Biochemist: The starting design is a 92-residue minibinder against a hydrolase from Chitinophaga.

Target: MIIAIDFDGTCTYHRFPMIGEEIPHCIHVLQRLQQQGVKLVLNTMRSGKYLRDAVKWLNGRGITLYGENRNPLQRRWTGSPKVQADYYIDDAALGCPVEEDIFGRVSVNWYKMETLLEARQILPARARVKEKAWPLQPAK

Starting binder: SELEKAARERKRRLEYMRKNIDKYDAVELLQAVQAGLYRAVFLIEDGYFRAAYKLFKAADRLFRKALREKVSKEEAKKYEKRMIRALRRYLQ

The predicted pose of the binder on its target:
């Protein structure tokens, strides 16, 4: 299984050409996908040095990319310029679970994305440790 | 657990940024604060209340320092309002 992922607004908050802070839970979910044998392709508007920076950022966090703006085996059976993947995760994709950041830009909600991936059986359902009661709030 | 380890690492990063605030611009600081606060909210939903509280405190301390030192008073009011609104939305 191959999943194409964007970088800015998907893995990190928007800050191009710089790299923003990791969007919460992103690396954890990507690592879970790799543990299931999912091949990750980086599918980004970044090019040149800015692409290499993004790749290095992911590699430094234990993410191994199957391809960078390409599916390596795709040219064997199609001339299409679209990066072929089974699924696409991008903050710009309609229907992608997103939140607004503090600056009004869109970013992926990786907690909701993780739930979606589990519902599609791409990830095994996780055991959640959840207390019913919220920590006490002041009475009155 | 891996979630608690990630929370502690995030907390240490926020504390380091607060102690070294001059190394960072406002965007870096506010993105780190937002990431910390959102992670803390989700830790509460997963039942990691102590880790969530510690992370929230570290993020809040950095937020207040960044608003005081790195942005104008008008920008500080804007970002405080937006952060509260974002957290309320995330909790729903």
């Amino acid at each position: 299984m191959i999943i194409a992922i964007d970088f800015d607004g998907t893995c990190t908050y928007h800050r191009f050409p710089m790299i923003g802070e990791e969007i919460p839970h992103c690396i954890h979910v990507l690592q879970r996908l790799q543990q299931q044998g999912v091949k990750l392709v980086l599918n980004t508007m970044r090019s040149g040095k800015y692409l290499r920076d993004a790749v290095k950022w992911l590699n430094g966090r234990g993410i191994t990319l199957y391809g960078e703006n390409r599916n390596p085996l795709q040219r064997r059976w199609t001339g299409s310029p679209k990066v072929q993947a089974d699924y696409y995760i991008d903050d710009a994709a309609l229907g992608c679970p997103v939140e607004e950041d503090i600056f009004g830009r869109v970013s992926v909600n990786w907690y909701k994305m993780e739930t979606l991936l589990e519902a599609r059986q791409i990830l095994p359902a996780r055991a959640r440790v959840k207390e019913k009661a919220w920590p006490l709030q002041p009475a009155k | 657990s891996e979630l608690e380890k990630a929370a502690r690492e995030r907390k240490r990063r926020l504390e380091y940024m607060r102690k070294n605030i001059d190394k960072y611009d406002a965007v870096e600081l506010l993105q780190a604060v937002q990431a910390g606060l959102y992670r803390a909210v989700f830790l509460i939903e997963d039942g990691y209340f102590r880790a969530a509280y510690k992370l929230f405190k570290a993020a809040d301390r950095l937020f207040r320092k960044a608003l005081r030192e790195k942005v104008s008073k008008e920008e500080a009011k804007k970002y405080e309002k937006r952060m509260i609104r974002a957290l309320r939305r995330y909790l729903q």

How does it sit?

Structural biologist: All structures and outcomes here are computed, not measured. Binder helix 2 runs across target Tyr13, Arg15, Glu21 and Pro24. Helices 2 and 4 meet the target stretch from Glu99 to Phe103, while helix 1 forms salt bridges with target Glu21 and Glu22. Each variant is compared with the reference, the best design so far.

Biochemist: What do p.Glu28Asn and p.Phe49Met do together?

Structural biologist: Glu28 in helix 2 pairs with target Arg15, and Phe49 in helix 3 rests against target Glu131. The variant ranks about level with the start. Asn28 hydrogen-bonds to target Glu21, perhaps offsetting the lost salt bridge, while Met49 finds no lasting partner.

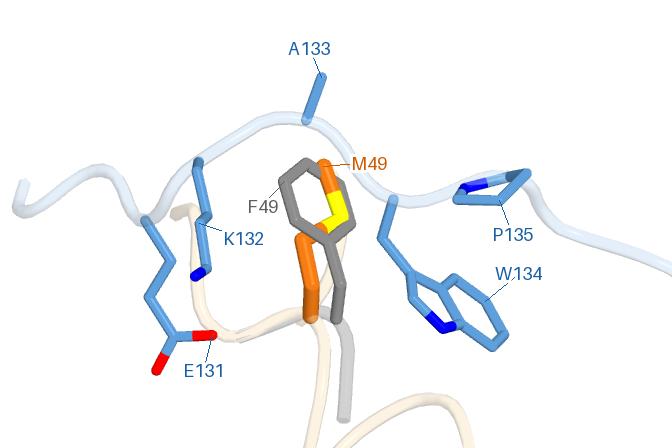
Substitution p.Phe49Met near target Glu131 and Trp134, with the old side chain gray, the new one orange and target residues blue. The close-ups each come from a single predicted structure, whose polar contacts are dashed; the text follows the consensus of the predictions, so the two can differ.

Biochemist: And p.Met83Ile in helix 4?

Structural biologist: Met83 touches target Ile102. Predicted binding is essentially unchanged. Isoleucine keeps that contact, so either hydrophobic side chain seems adequate.

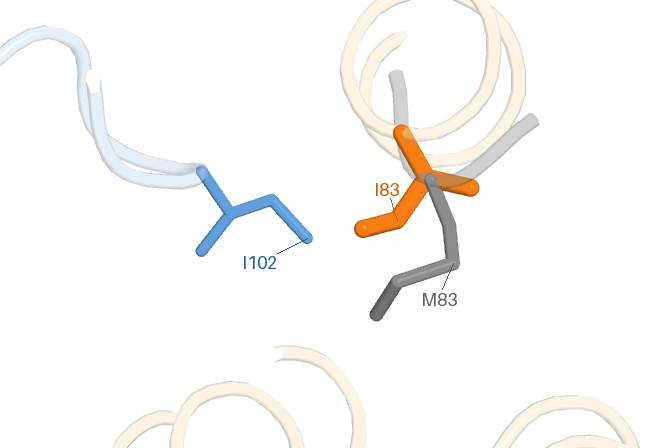
Substitution p.Met83Ile beside target Ile102.

Biochemist: What about p.Gln31Val with p.Ile44Val, both in helix 2?

Structural biologist: Gln31 lies against target Tyr13 and hydrogen-bonds to the backbone of target His14 and Glu21; Ile44 touches target Trp134. The pair is predicted to diminish binding. Val31 contacts target Tyr13 and Phe103, but its side chain cannot form hydrogen bonds, and Val44 has no regular contact. Losing those bonds is a plausible cause, though the substitutions are not separated.

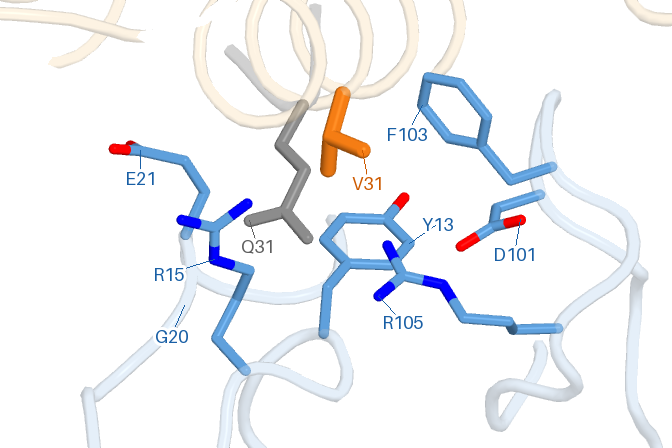
Substitution p.Gln31Val among target Tyr13, Glu21 and Phe103.

Biochemist: How does p.Ala35Leu fare?

Structural biologist: Ala35 in helix 2 sits against target Pro24. This variant ranks lower. Leucine keeps that contact, but binder Arg10 and Arg13 lose their salt bridges to target Glu22 and Glu21. Its bulk may shift how this design sits, at a cost that new contacts elsewhere do not repay.

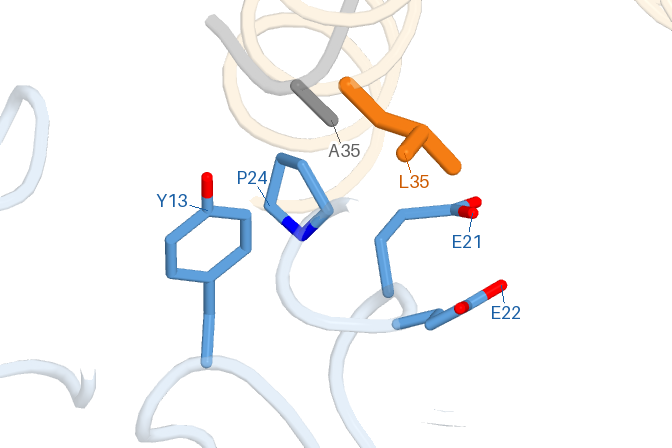
Substitution p.Ala35Leu near target Glu21, Glu22 and Pro24.

Biochemist: And p.Tyr90Leu?

Structural biologist: Tyr90 in helix 4 leans on target Glu99. The substitution is predicted to boost binding and enters the reference. Leucine still meets Glu99, as binder Tyr38 now does, while binder Phe42 and Glu45 reach target Pro24 and Tyr111, respectively. A smaller side chain may let helix 2 settle closer.

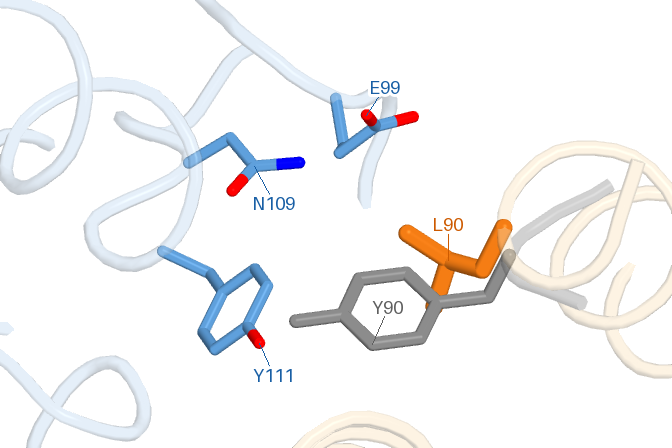
Substitution p.Tyr90Leu near target Glu99 and Tyr111.

Biochemist: What happens with p.Tyr38Val?

Structural biologist: Tyr38 in helix 2 touches target Pro24 and Glu99 and hydrogen-bonds to the backbone of target Glu100. Valine is predicted to stabilize the complex and is carried forward. It retains only Pro24, but binder Gln34 takes over the backbone bond and binder Arg89 forms a salt bridge with Glu100. Removing the ring probably makes room for these interactions.

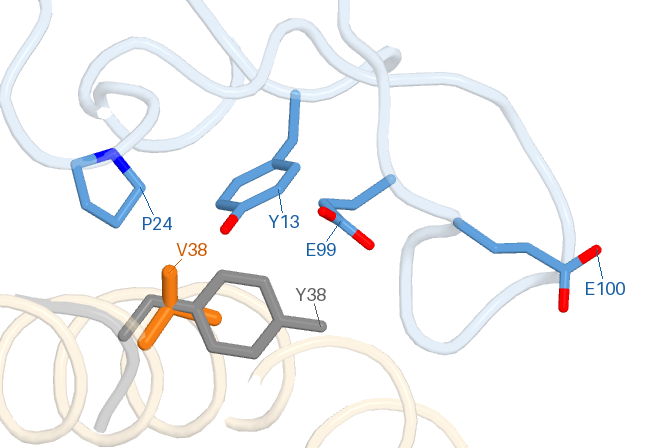
Substitution p.Tyr38Val near target Pro24, Glu99 and Glu100.

Biochemist: And p.Arg39Ser with p.Ala86Ile?

Structural biologist: Arg39 in helix 2 pairs with target Glu22 and touches target Pro24; Ala86 in helix 4 only grazes target Glu100. This is a better predicted binder and becomes the reference. Ser39 just brushes Pro24, while Ile86 lies against target Glu100 and Asp101, and binder Arg82 gains a salt bridge to Glu100. Isoleucine may fill a gap, but neither substitution can be credited alone.

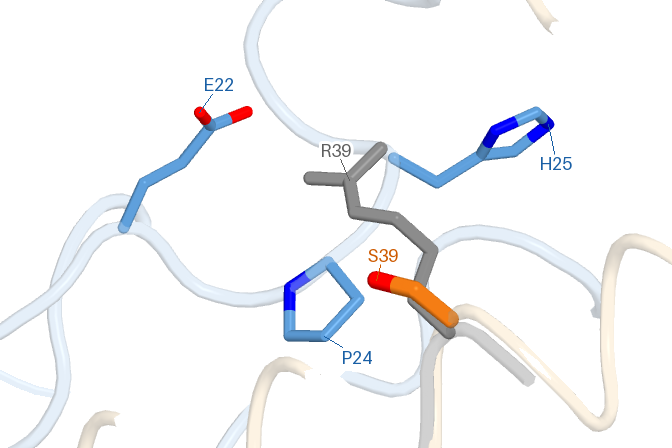
Substitution p.Arg39Ser near target Glu22 and Pro24.

Biochemist: What does p.Leu3Tyr do in helix 1?

Structural biologist: Leu3 contacts target His28. The ranking holds steady, so the reference stays. Tyrosine adds a hydrogen bond to His28, which may merely replace bonds to water.

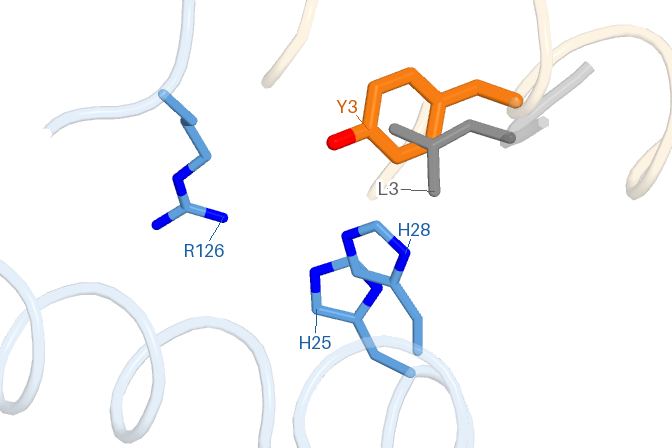
Substitution p.Leu3Tyr beside target His28.

Biochemist: And p.Phe49Tyr?

Structural biologist: In this reference, Phe49 has no consistent target partner. Predicted binding stays similar. Tyr49 makes a backbone hydrogen bond with target Glu131, apparently of little value.

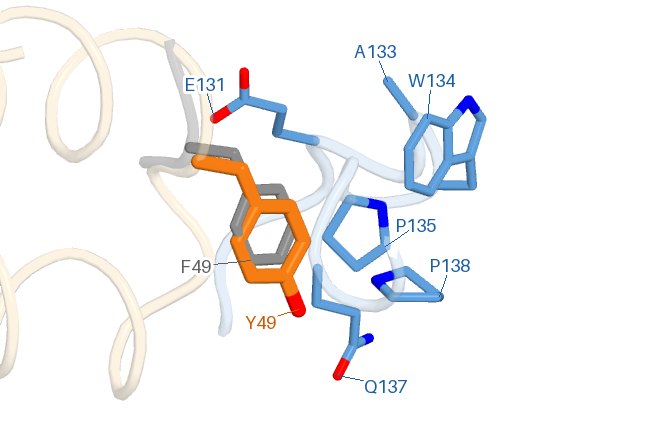
Substitution p.Phe49Tyr near target Glu131 and Trp134.

Biochemist: How about p.Phe42Tyr in helix 2?

Structural biologist: Phe42 nestles among target Pro24, His25, Asn109 and Tyr111. The variant ranks about the same. Tyrosine keeps those neighbours and hydrogen-bonds to Asn109, suggesting that the shared ring matters more than the hydroxyl.

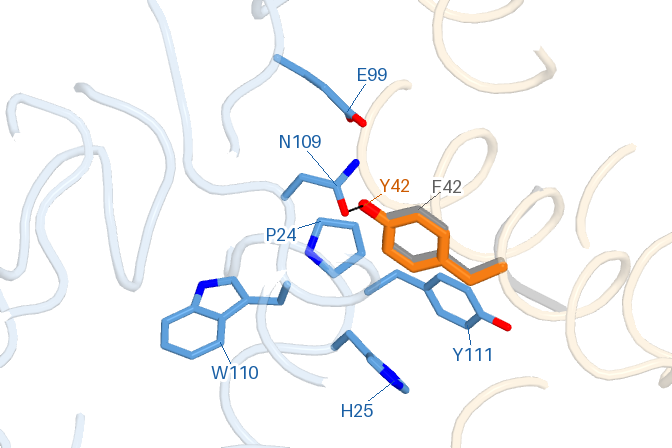
Substitution p.Phe42Tyr among target Pro24, His25, Asn109 and Tyr111.

Biochemist: What of p.Asp25Trp with p.Val27Phe?

Structural biologist: Asp25, in a binder loop, forms a salt bridge with target Arg15; Val27 in helix 2 touches target Arg15 and Phe103. Together the substitutions are predicted to destabilize the complex. Trp25 hardly reaches Arg15, Phe27 keeps valine's partners, and binder Ala35 loses target Pro24. The missing charge pair, the added bulk or both could be responsible.

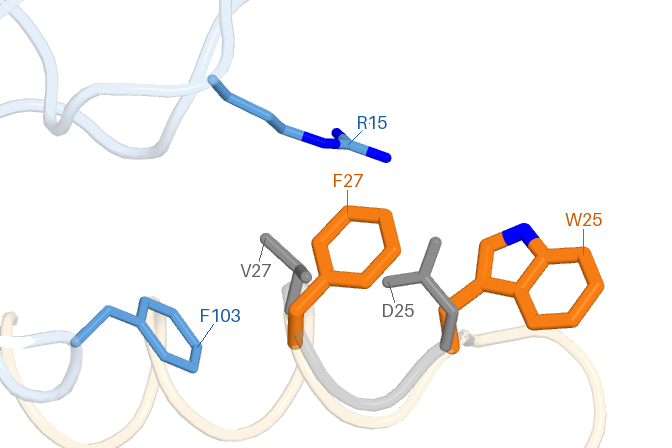
Substitutions p.Val27Phe and p.Asp25Trp near target Arg15 and Phe103.

Biochemist: And p.Tyr48Gly?

Structural biologist: Tyr48, in a binder loop, rests on target Val129. Predicted binding hardly moves. Glycine gives up that contact, which seems dispensable, and helix 1 contacts rearrange around target His25 and His28.

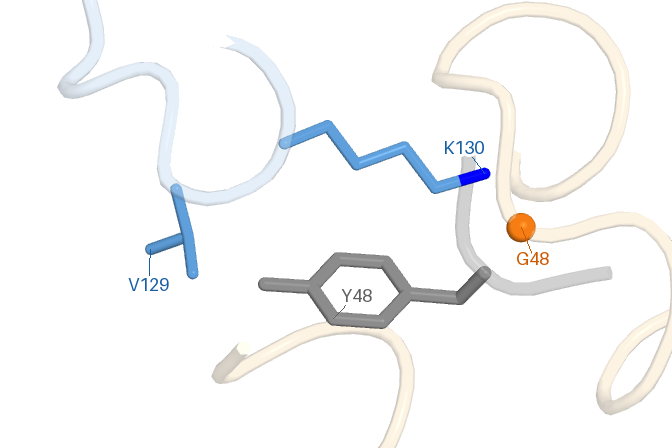
Substitution p.Tyr48Gly near target Val129 and Lys130.

Biochemist: What about p.Arg50Lys in helix 3?

Structural biologist: Arg50 only skims target Trp134. The two designs rank alike. Lysine keeps the charge without a persistent contact, so little seems at stake.

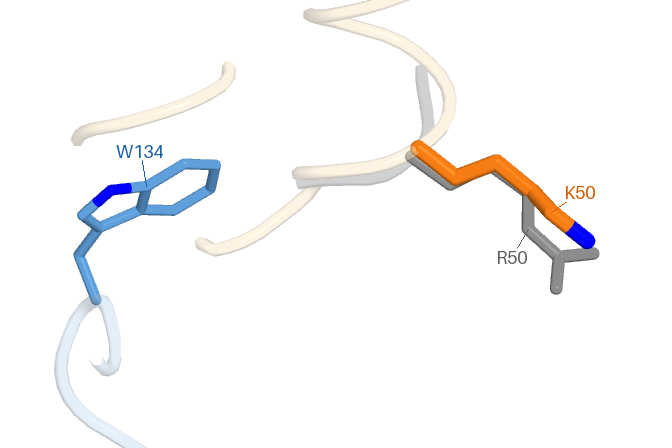
Substitution p.Arg50Lys near target Trp134.

Biochemist: And p.Tyr48Ala?

Structural biologist: The reference still has Tyr48 against target Val129. This is a comparable predicted binder. Alanine maintains the contact and, like glycine, suggests the ring is unnecessary.

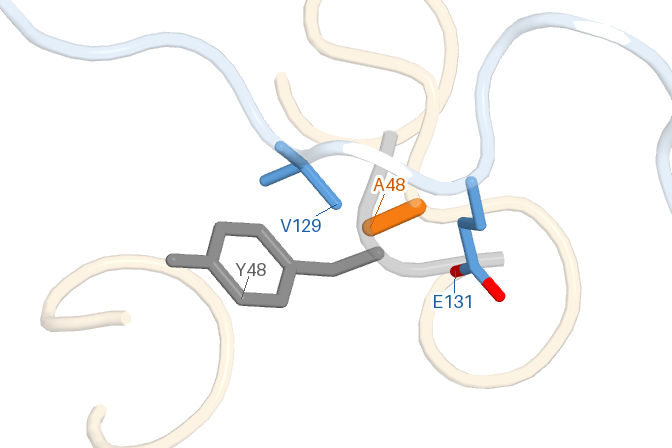
Substitution p.Tyr48Ala near target Val129 and Glu131.

Biochemist: How does p.Ile44Tyr compare?

Structural biologist: Ile44 now touches target Pro138. The ranking is effectively unchanged. Tyrosine makes no sustained contact, so this position probably contributes little here.

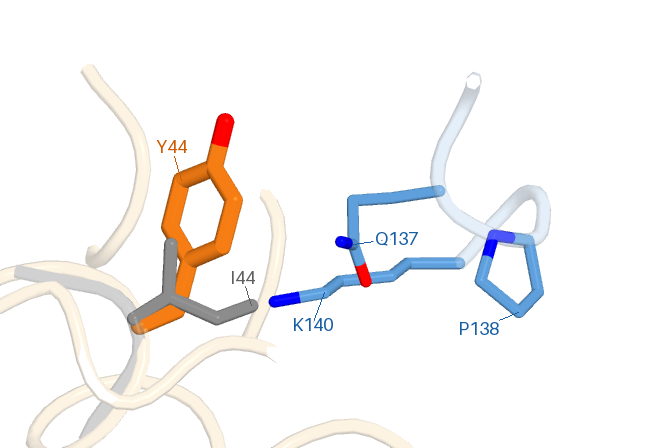
Substitution p.Ile44Tyr near target Pro138.

Biochemist: What if p.Ala35Leu and p.Phe49Tyr are combined?

Structural biologist: Ala35 meets target Pro24, while Phe49 lacks a regular partner. The variant ranks level with the reference. Leu35 touches target Glu21 and Pro24; Tyr49 contacts target Glu131 and Trp134, with a backbone hydrogen bond to the former. Leucine's earlier cost seems to depend on context: the intervening substitutions may accommodate it, or Tyr49 may compensate.

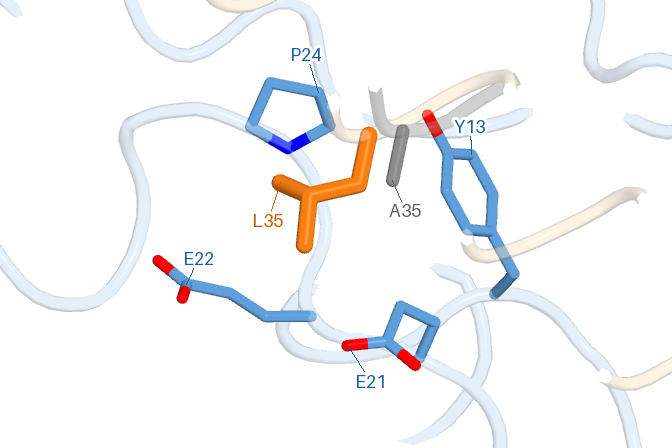
Substitution p.Ala35Leu near target Tyr13, Glu21 and Pro24.

Biochemist: And p.Val38Leu with p.Asp46Ser, both in helix 2?

Structural biologist: Val38 touches target Pro24, and Asp46 hydrogen-bonds to target Tyr111. The result is a poorer predicted binder. Leu38 keeps Pro24, but Ser46 leaves Tyr111 for glancing contacts around target Val129, and binder Phe42 loses target Pro24 and His25. Leucine may displace that ring, or the lost hydrogen bond may matter; the pair cannot tell us which.

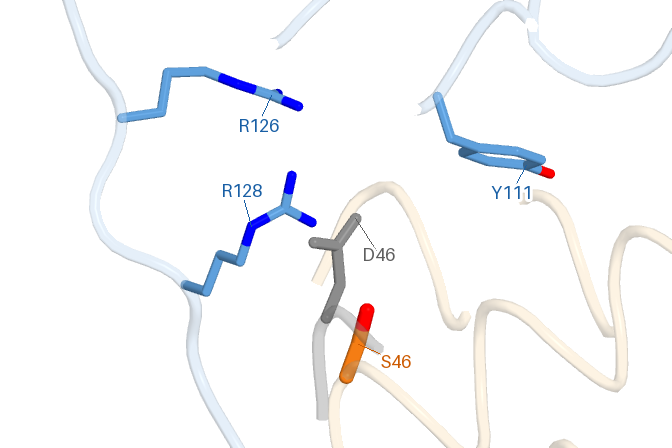
Substitution p.Asp46Ser near target Tyr111 and Arg128.

Biochemist: What about p.Glu15Arg with p.Glu45Lys?

Structural biologist: Binder Glu15 in helix 1 has no stable target contact, and Glu45 in helix 2 lies against target Tyr111. The charge reversals leave predicted binding much the same. The new arginine remains unengaged and Lys45 still meets Tyr111, suggesting that contact does not depend on charge.

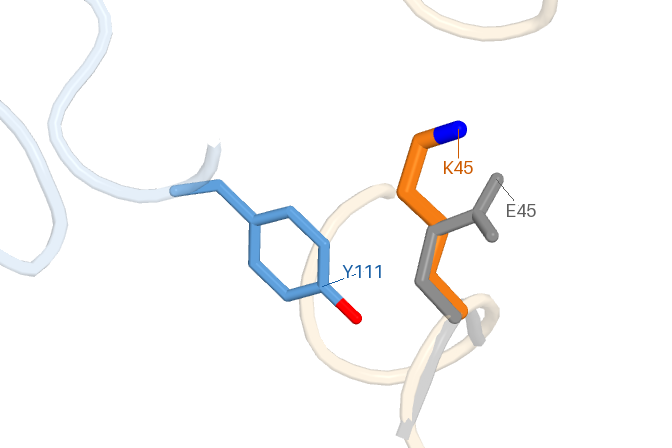
Substitution p.Glu45Lys beside target Tyr111.

Biochemist: And p.Ala32Leu?

Structural biologist: Ala32 in helix 2 scarcely reaches target Glu21. The variant ranks about equally. Leucine makes fuller contact, but a hydrophobic group probably gains little beside a charged residue.

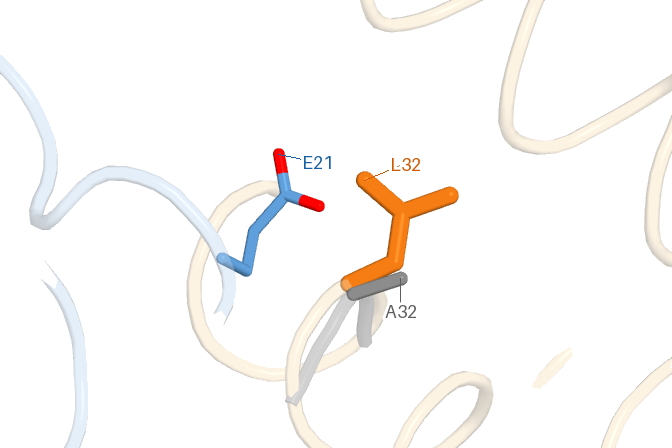
Substitution p.Ala32Leu beside target Glu21.

Biochemist: Which design ranks highest overall?

Structural biologist: The one carrying p.Tyr38Val, p.Arg39Ser, p.Ala86Ile and p.Tyr90Leu. It ranks far higher than the start, and its interface is predicted with confidence.

Final binder: SELEKAARERKRRLEYMRKNIDKYDAVELLQAVQAGLVSAVFLIEDGYFRAAYKLFKAADRLFRKALREKVSKEEAKKYEKRMIRILRRLLQ

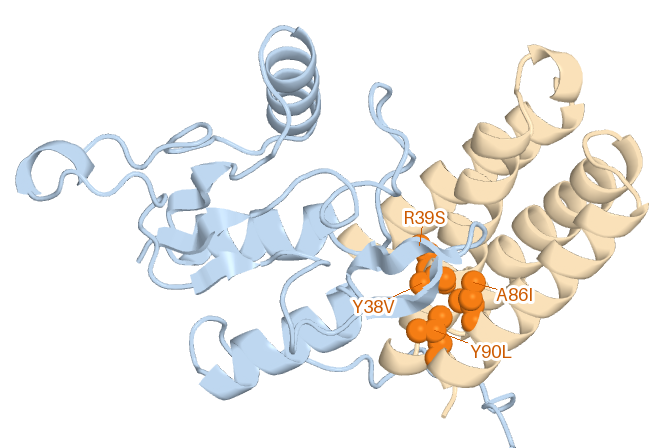
The final complex, with the target pale blue, the binder pale orange and side chains that differ from the start as orange spheres.

Biochemist: So what does this target want from a binder?

Structural biologist: The predictions favor an interface carried by helices 2 and 4. Aliphatic side chains outrank tyrosine at two binder positions: Val38 against target Pro24, and Leu90 against target Glu99. Ile86, beside target Glu100 and Asp101, is favored jointly with the small Ser39. Either phenylalanine or tyrosine suits position 42, and hydrophobic Leu30, Tyr79 and Met83 cover the target's Ile102 and Phe103 loop.

The favored design also keeps polar anchors: Gln31 and Gln34 bond to the target backbone, Asp25 pairs with target Arg15, Asp46 bonds to target Tyr111, and Arg82 and Arg85 pair with target Glu100.

Bulk at binder position 35 is risky, depending on context. The predictions also discourage large aromatics at 25 and 27, valines at 31 and 44, and leucine at 38 with serine at 46, each judged only as a pair. Extra contacts from positions 3, 32 and 49 bring no clear predicted gain.